# Editing a minibinder against the thioesterase YigI

A lone phenylalanine lies among the arginines of a mostly β-strand site on YigI, a medium/long-chain acyl-CoA thioesterase from Actinomycetes. An 88-residue minibinder lays two helices across this surface. Nothing here is assayed: structures and effects on binding are all model predictions.

Target sequence: MSPRARKPWGEAPPPDPHVWNTLGYRGVEQADGRAVLEWDATPEYCFHAPSGPIVHGGMVAALLDTAMGGACWTLMAEDEDFLTADLRTEFHRSARPGTLRAEGRVVQRNRRVVFCAAELYQDGELVASARCTQIVRSAL

Starting binder: SAEKIENKRYVSELAQLIATFKAKAEQNAARGGSEEELRDLVDIYIDAVDAAVDLARKRLPGDPEAEALIRRLLREKAEVIRRFLPGQ

Co-folded model of the target and the binder:
């Protein structure tokens, strides 16, 4: 195999995607099939509940999806990109305003098929988890 | 175990996705779509089958449901190759 080299993280990392900047995600770690993101959720991303504001499930899913994408990106060659073919999110606990930590990883890669998983934590408690399948394609 | 249950979910979800790629290849062929698009859909389907078989073998060794799924997927893959990639 003669894959085109992609610059390692830390030497010339790619620019953050616009959605990361728009939502205010902070990259904590991104290497070796793993990505960790943090996000300070504010009430404007929540819906109302009698117990107080709860972060919208779509925002939870977006953060998990981003963590899995970040993990997958670390394994892409210079001429490779990928698109998500499916995304499944399981909600375990309500997320509230405050810091959320998403930990994404590549579970396995077989040629152009990459399986990823992620977990979302708040105050050390698991609040959600996700799985997805990424399809690798030529970036050109 | 919790890990085994999670691995069964991964395999099951991938089997559902495999069916989707197969259906897209069939639809492409039925409507007279481009040969390049058909080849790409079939190649992705094959990669997905191979990934699911590899995952099941590595993470669910000896599981009767996983073994049955592997046999079914490999039989189906052979039919798809015969149907859409003649000469292989």
């Amino acid at each position: 195999m003669s894959p085109r080299a992609r610059k390692p993280w830390g030497e010339a990392p790619p620019p953050d995607p616009h959605v990361w900047n728009t939502l205010g995600y902070r990259g904590v770690e991104q290497a070796d099939g793993r990505a960790v993101l943090e996000w300070d959720a504010t009430p404007e991303y929540c819906f109302h509940a009698p117990s107080g504001p709860i972060v919208h499930g779509g925002m939870v899913a977006a953060l998990l999806d981003t963590a899995m994408g970040g993990a997958c990106w670390t394994l892409m060659a210079e001429d490779e990109d990928f698109l998500t073919a499916d995304l499944r999110t399981e909600f375990h606990r309500s997320a509230r305003p405050g810091t959320l930590r998403a930990e994404g990883r590549v579970v396995q890669r077989n040629r152009r098929v990459v399986f990823c998983a992620a977990e979302l934590y708040q105050d050390g408690e698991l609040v959600a988890s996700a799985r997805c399948t990424q399809i690798v394609r030529s970036a050109l | 175990s919790a890990e085994k249950i999670e691995n069964k979910r991964y395999v099951s979800e991938l089997a559902q996705l495999i069916a989707t790629f197969k259906a897209k290849a069939e639809q492409n062929a039925a409507r007279g779509g481009s040969e390049e698009e058909l080849r790409d859909l079939v190649d992705i389907y094959i990669d997905a089958v191979d990934a699911a078989v590899d995952l099941a073998r590595k993470r669910l060794p000896g599981d009767p449901e996983a073994e049955a799924l592997i046999r079914r997927l490999l039989r189906e893959k052979a039919e798809v190759i015969r149907r859409f990639l003649p000469g292989q």

The phenylalanine is target F115. Binder helix 1 runs past it and target R88 and R131, while helix 2 reaches the target loop bearing R111 and R112. Each variant is made from the running best, initially the starting binder, and compared with it.

## 1. D47Q and L55N

Both edits fall on helix 2, where D47 forms a salt bridge with target R111 and L55 rests against target Q108 and F115. The variant is predicted to bind far worse. It yields no reliable pose, so the lost charge and the lost nonpolar contact both remain possible causes.

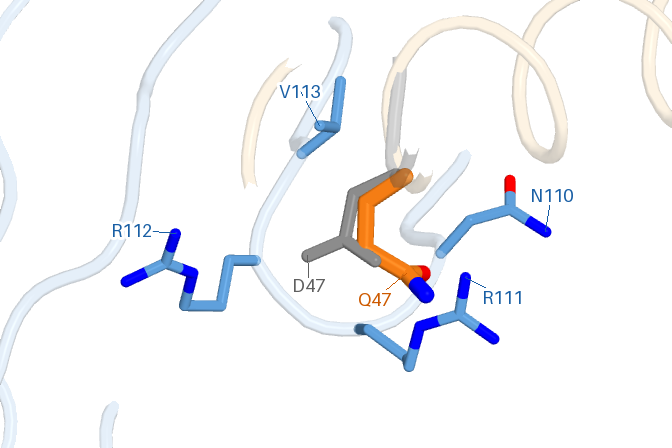
D47Q, overlaid on the earlier design's pose near target R111 and R112, with the old side chain gray, the new one orange and target residues blue. Here and below, any dashes link polar atoms that lie close in one sampled model; a bond that most other predictions lack is treated as absent in the text.

## 2. E13Q and D40A

On helix 1, E13 leans on target R88 and pairs with target R131; on helix 2, D40 pairs with target R112. The result is a predicted loss. The binder's placement becomes uncertain, plausibly because neutral side chains cannot balance those arginines.

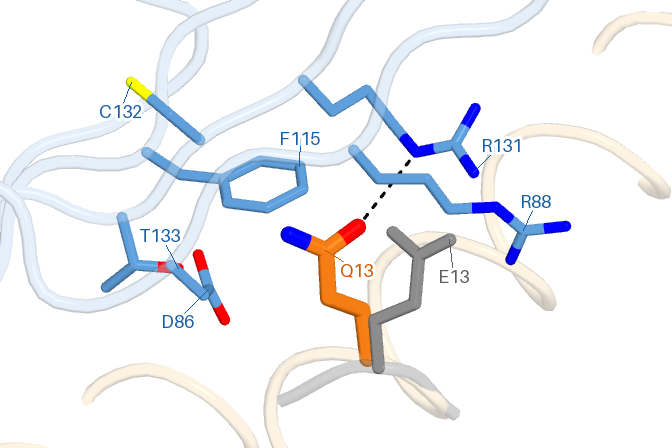
E13Q beside target R88, F115 and R131.

## 3. R9L and I44H

R9 on helix 1 bridges to target E90, close to the like charge of target R131. I44 on helix 2 nestles against target R112 and I135. A large predicted loss follows, with no dependable pose. Polar histidine may fit poorly in the isoleucine's place, though the edits are not separated.

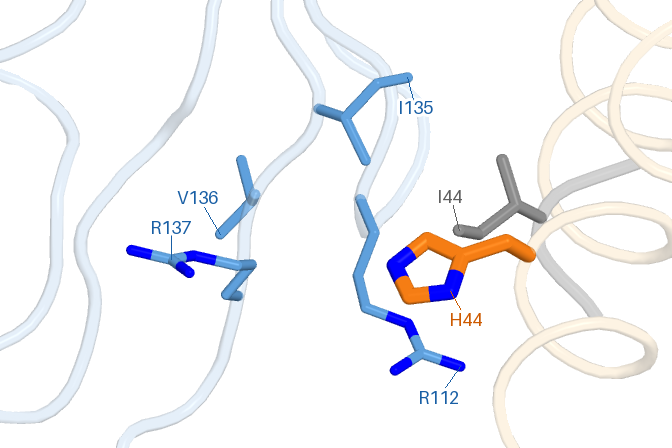
I44H near target R112 and I135.

## 4. E6W, R9S and L55S

E6 on helix 1 has no lasting target contact, R9 pairs with target E90, and L55 meets target Q108 and F115. This variant is predicted to bind much worse, and its position is unresolved. As in variant 1, position 55 turns polar, which hints that the leucine's nonpolar surface matters.

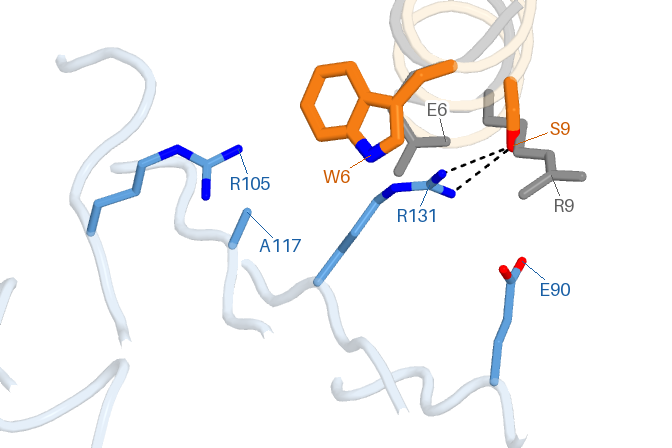
E6W and R9S with target E90, R105 and R131.

## 5. D40Q, I44Y and D50W

Along helix 2, D40 and D50 pair with target R112 and R111 respectively, and I44 touches target R112 and I135. The predicted loss is large. No trustworthy pose emerges; removing acids and adding bulky rings probably suits this basic loop poorly. The starting binder remains the running best.

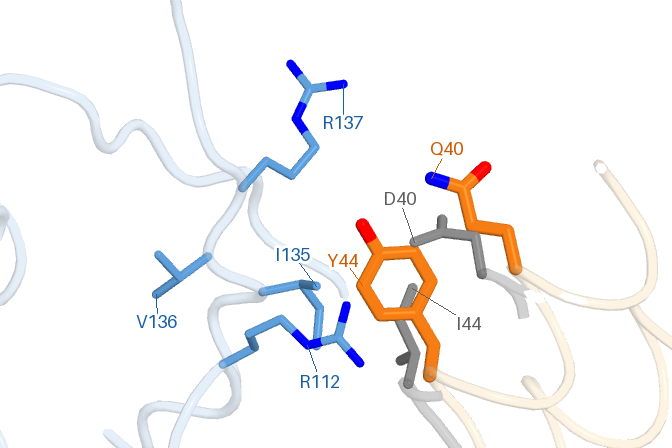
I44Y and D40Q near target R112 and I135.

## 6. L17M

L17 on helix 1 sits against target T133. With methionine there, the design is predicted to bind far better and becomes the running best.

M17 keeps T133 and also reaches target F115, suggesting that a flexible, unbranched chain fits the sheet more closely. Binder D43 gains a salt bridge to target R111 and binder D47 a hydrogen bond to target N110, while binder Q16 loses its bond to target R88.

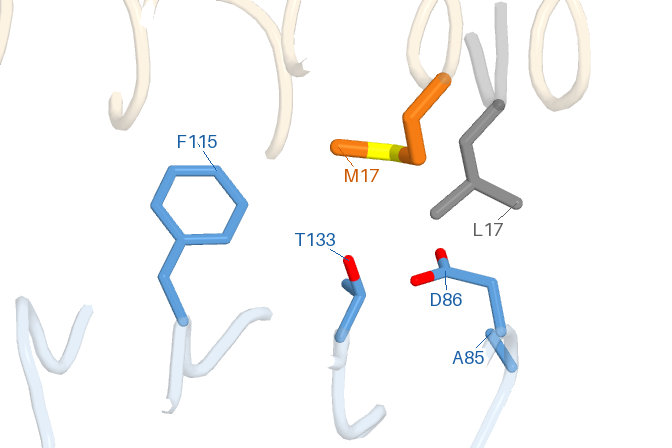
L17M among target A85, D86, F115 and T133.

## 7. E13D, A51M and D54S

E13 now pairs with target R88 and R131 but lies near the acidic target E90. On helix 2, A51 contacts target N110 and F115, and D54 grazes target Q108 and N110. The outcome is a predicted gain, and all three edits carry forward.

The shorter D13 keeps the salt bridges, avoids E90 and touches F115, which binder M17 relinquishes. M51 spreads over target Q108, R109 and V113, and S54 hydrogen-bonds to Q108. Less repulsion and fuller packing may both help, but no edit can be credited alone.

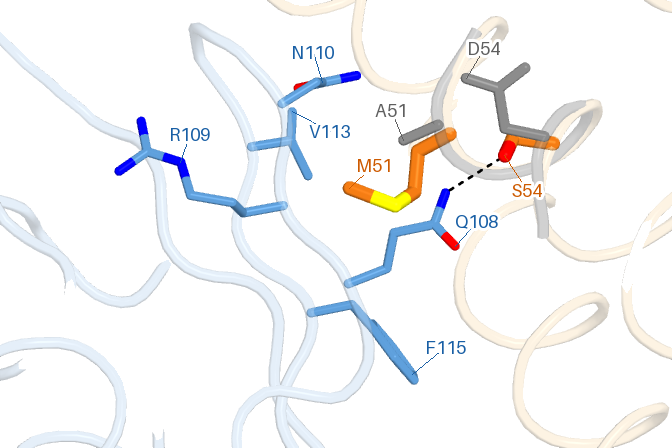
A51M and D54S against target Q108, R109, N110 and V113.

## 8. K58S

K58 on helix 2 only brushes target Q108. Predicted binding is about the same, so the lysine stays. S58 makes no persistent contact, and binder M17 slips off target A85 and D86. Position 58 appears peripheral.

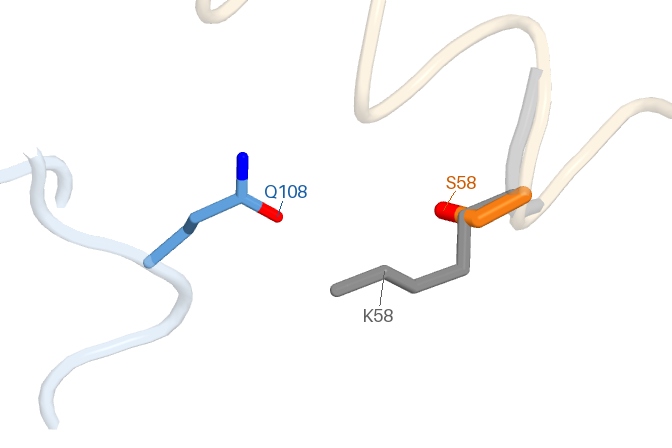
K58S near target Q108.

## 9. V42T, S54D and L55F

On helix 2, V42 has no regular target partner, while S54 hydrogen-bonds to target Q108 and L55 lies against it. The variant is predicted to bind far worse.

D54 retains the bond and F55 adds target V107, yet helix 1 loses packing against target A85, R88 and R131. The larger ring may shift the binder, or threonine may weaken its helix; the local contacts do not explain the loss.

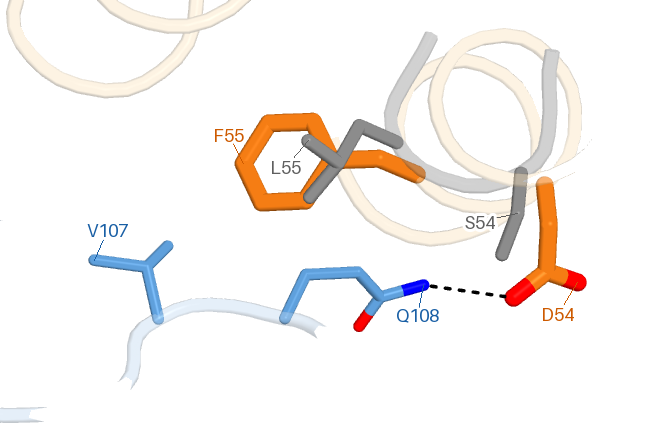
L55F and S54D beside target V107 and Q108.

## 10. D47T and S54K

D47 nestles against target N110 and R112, with backbone-involving hydrogen bonds to both, and S54 bonds to target Q108. These edits bring a large predicted loss.

T47 touches target N110 and V113 without those bonds, K54 merely skims Q108, and binder E6 trades target R105 for R131. Lost hydrogen bonds and an added positive charge facing a basic surface are both plausible costs.

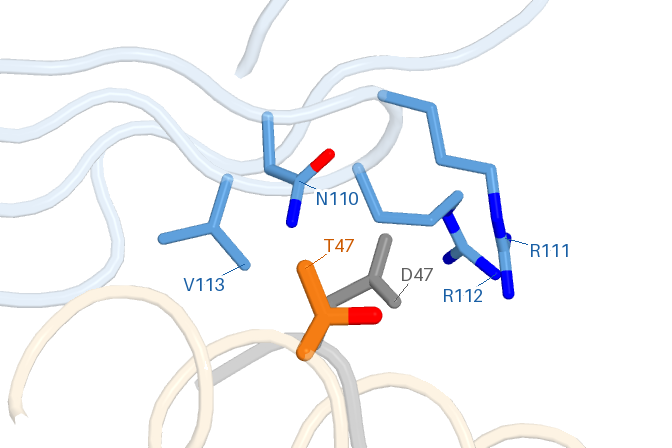
D47T at target N110, R111, R112 and V113.

## 11. Y10L and N28L

Y10 on helix 1 covers target V107, F115, A117 and R131 and hydrogen-bonds to target R105. N28, farther along, has no stable target contact. The pair is predicted to bind worse.

L10 lacks the R105 bond and the A117 contact, and L28 stays off the interface. Tyrosine's broad ring and hydroxyl probably serve this mixed patch better, although an effect of N28L is not excluded.

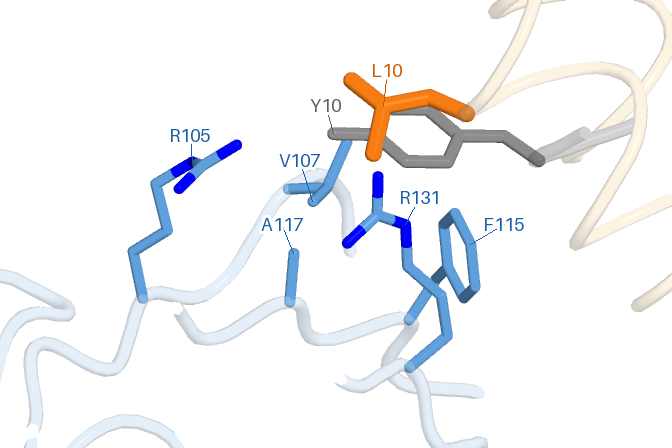
Y10L with target R105, V107, F115, A117 and R131.

## 12. D47S and G87S

D47 engages target N110 and R112, including the latter's backbone; G87, in a binder loop, has no consistent contact. Predicted binding holds roughly level, and neither edit is kept.

S47 preserves the backbone hydrogen bond to N110 and still touches R112, which gains a salt bridge from binder D43. The acid at 47 seems dispensable, perhaps because its neighbor compensates.

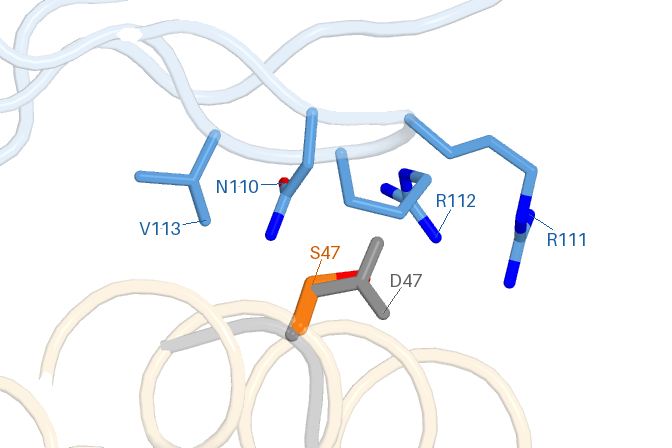
D47S beside target N110 and R112.

## 13. D13L and D43Q

D13 bridges target R88 and R131 and touches target F115, whereas D43 on helix 2 has only glancing contact with target R111 and R112. Predicted binding falls sharply. There is no reliable pose to inspect, but leucine's inability to pair with the arginines is a likely contributor, echoing variant 2.

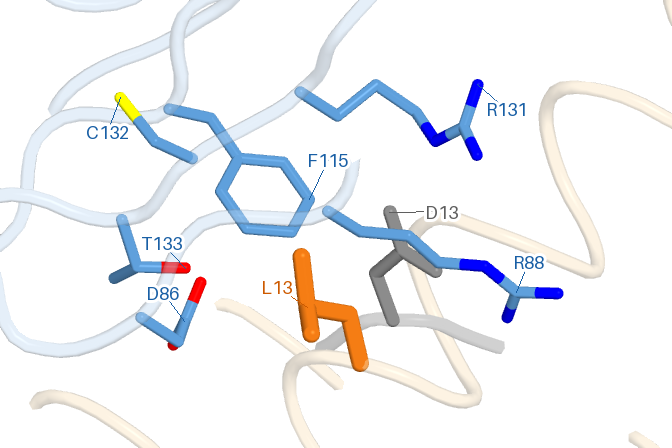
D13L among target R88, F115 and R131.

## 14. D13W and M17Y

D13 pairs with target R88 and R131, and M17, a turn away, lies over target A85, D86 and T133. This variant is predicted to bind far worse.

W13 touches the arginines without offsetting their charge, and Y17 retains only D86. The rings seem to replace neither the acid's attraction nor the methionine's fit.

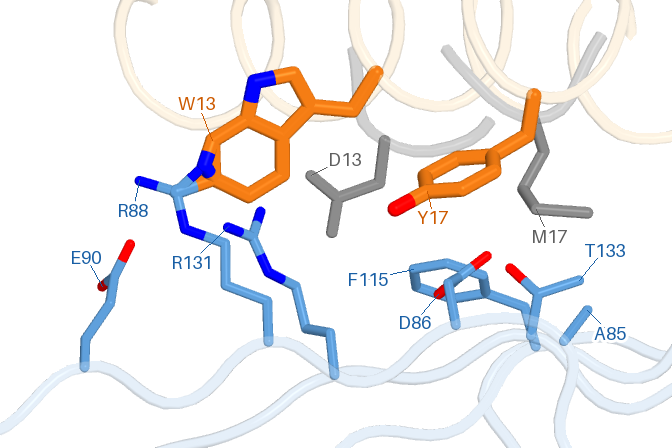
D13W and M17Y facing target D86, R88, R131 and T133.

## 15. Q16W

Q16 on helix 1 hydrogen-bonds to target R88 in the running best. The edit leaves predicted binding essentially unchanged and is set aside. W16 hardly reaches R88, so the bond appears to contribute little.

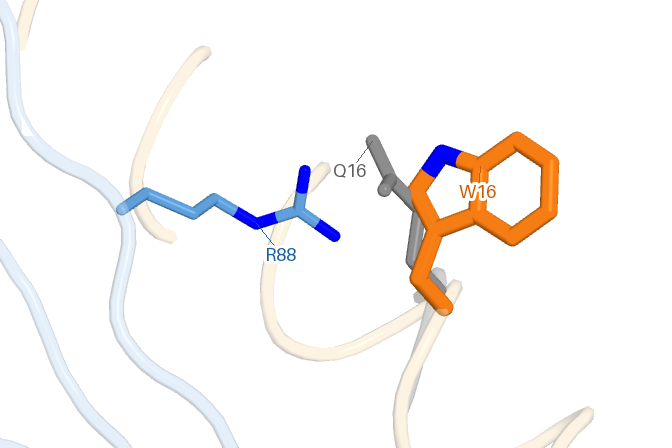
Q16W next to target R88.

## 16. E6Q

E6 forms a salt bridge with target R105 while close to the acidic target E119. There is no clear predicted change, and E6 remains. Q6 only skirts both residues, so losing an attraction and a repulsion together may roughly cancel.

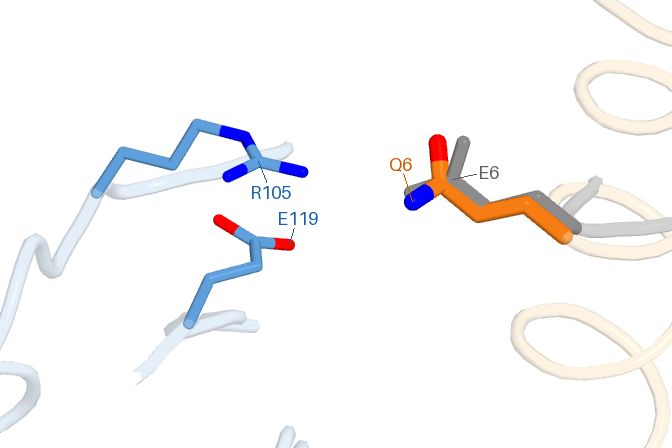
E6Q with target R105 and E119.

## 17. E6D and L14K

E6 pairs with target R105, and L14, also on helix 1, rests on target F115. The variant shows a large predicted loss.

D6 falls out of contact. K14 keeps F115, pairs with target D86 and hydrogen-bonds to target T133 and the C132 backbone, but binder Y10 loses target R105, V107 and A117. The new polar contacts may not repay the cost of burying a charge and displacing the tyrosine.

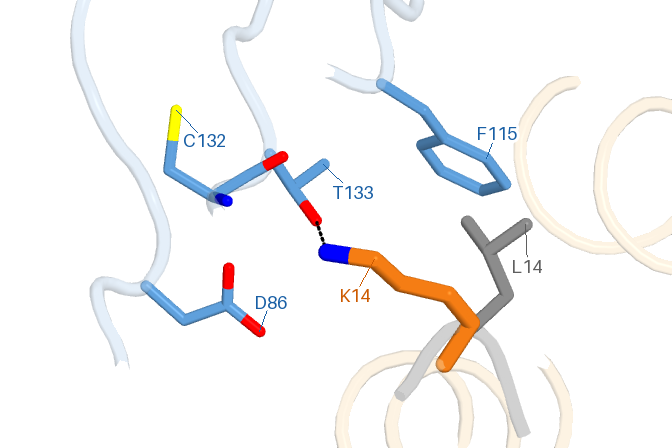
L14K among target D86, F115, C132 and T133.

## 18. D47S and A48L

D47 contacts target N110 and R112, and its helix 2 neighbor A48 scarcely reaches target V113. The variant is predicted to bind better and becomes the running best.

L48 settles against V113, and S47 keeps the backbone bond to N110. Binder D43 pairs with R112 and binder M51 adds N110, as they also do in variant 12. Since D47S brings no gain there, leucine's added nonpolar contact is the likelier cause, though A48L is never tried alone.

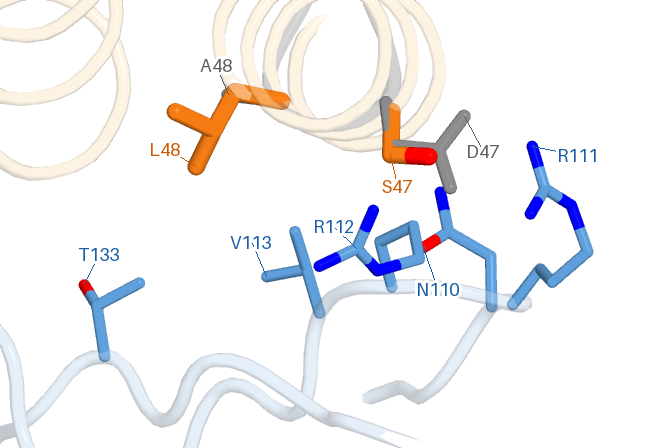
D47S and A48L near target N110, R112 and V113.

## 19. R9L and D43E

R9 pairs with target E90 and lies against target R131, while D43 bridges target R111 and R112. Predicted binding is little changed, and the running best stands.

L9 keeps only the R131 contact, E43 maintains the salt bridges, and binder E6 loses target R105. Either acid seems to serve at 43. Tolerance of R9L here points toward I44H as the trouble in variant 3, although the backgrounds differ.

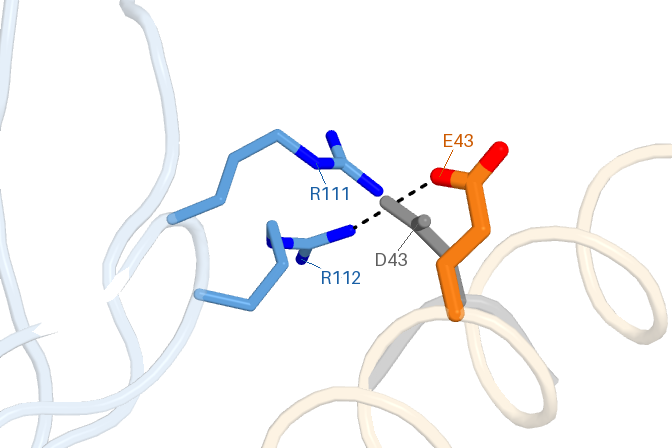
D43E beside target R111 and R112.

## The final design and what the target wants

The overall best is variant 18, carrying E13D, L17M, D47S, A48L, A51M and D54S. It is predicted to bind far better than the start, with a confidently modelled interface.

Final binder: SAEKIENKRYVSDLAQMIATFKAKAEQNAARGGSEEELRDLVDIYISLVDMAVSLARKRLPGDPEAEALIRRLLREKAEVIRRFLPGQ

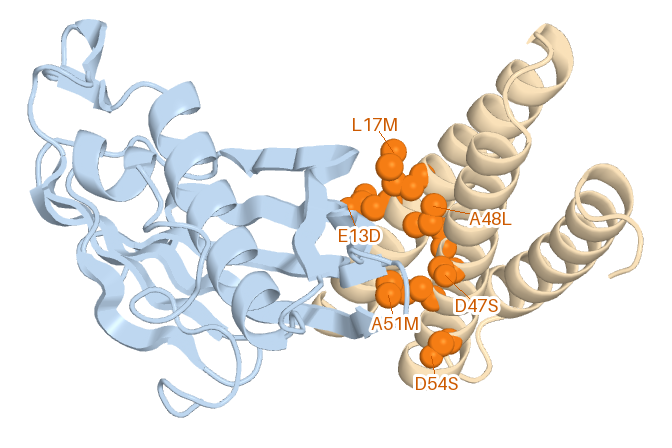
The final complex, with the target pale blue, the binder pale orange and side chains changed from the start as orange spheres.

The predictions favor nonpolar side chains fitted to the target's strands. On binder helix 1, these are tyrosine at 10, covering target V107, F115 and A117 while bonding to R105, leucine at 14 against F115, and methionine at 17 over target A85, D86 and T133. L17M is the only gain traced to a lone edit. On helix 2, I44 meets target I135, L48 and M51 cover target V113, and L55 joins the small, polar S54 at target Q108.

They also favor acids facing the target's arginines: a short aspartate at binder position 13 for R88 and R131, and acids at 40 and 43 for the R111–R112 loop. Binder positions 6, 9, 16 and 58 each tolerate a substitution, and 47 accepts serine.

The changes to avoid, inferred from variants with combined edits, are removing the charge at 13, putting lysine at 14 or 54, placing rings at 17, 44 or 55, making 55 polar and replacing the tyrosine at 10 with leucine.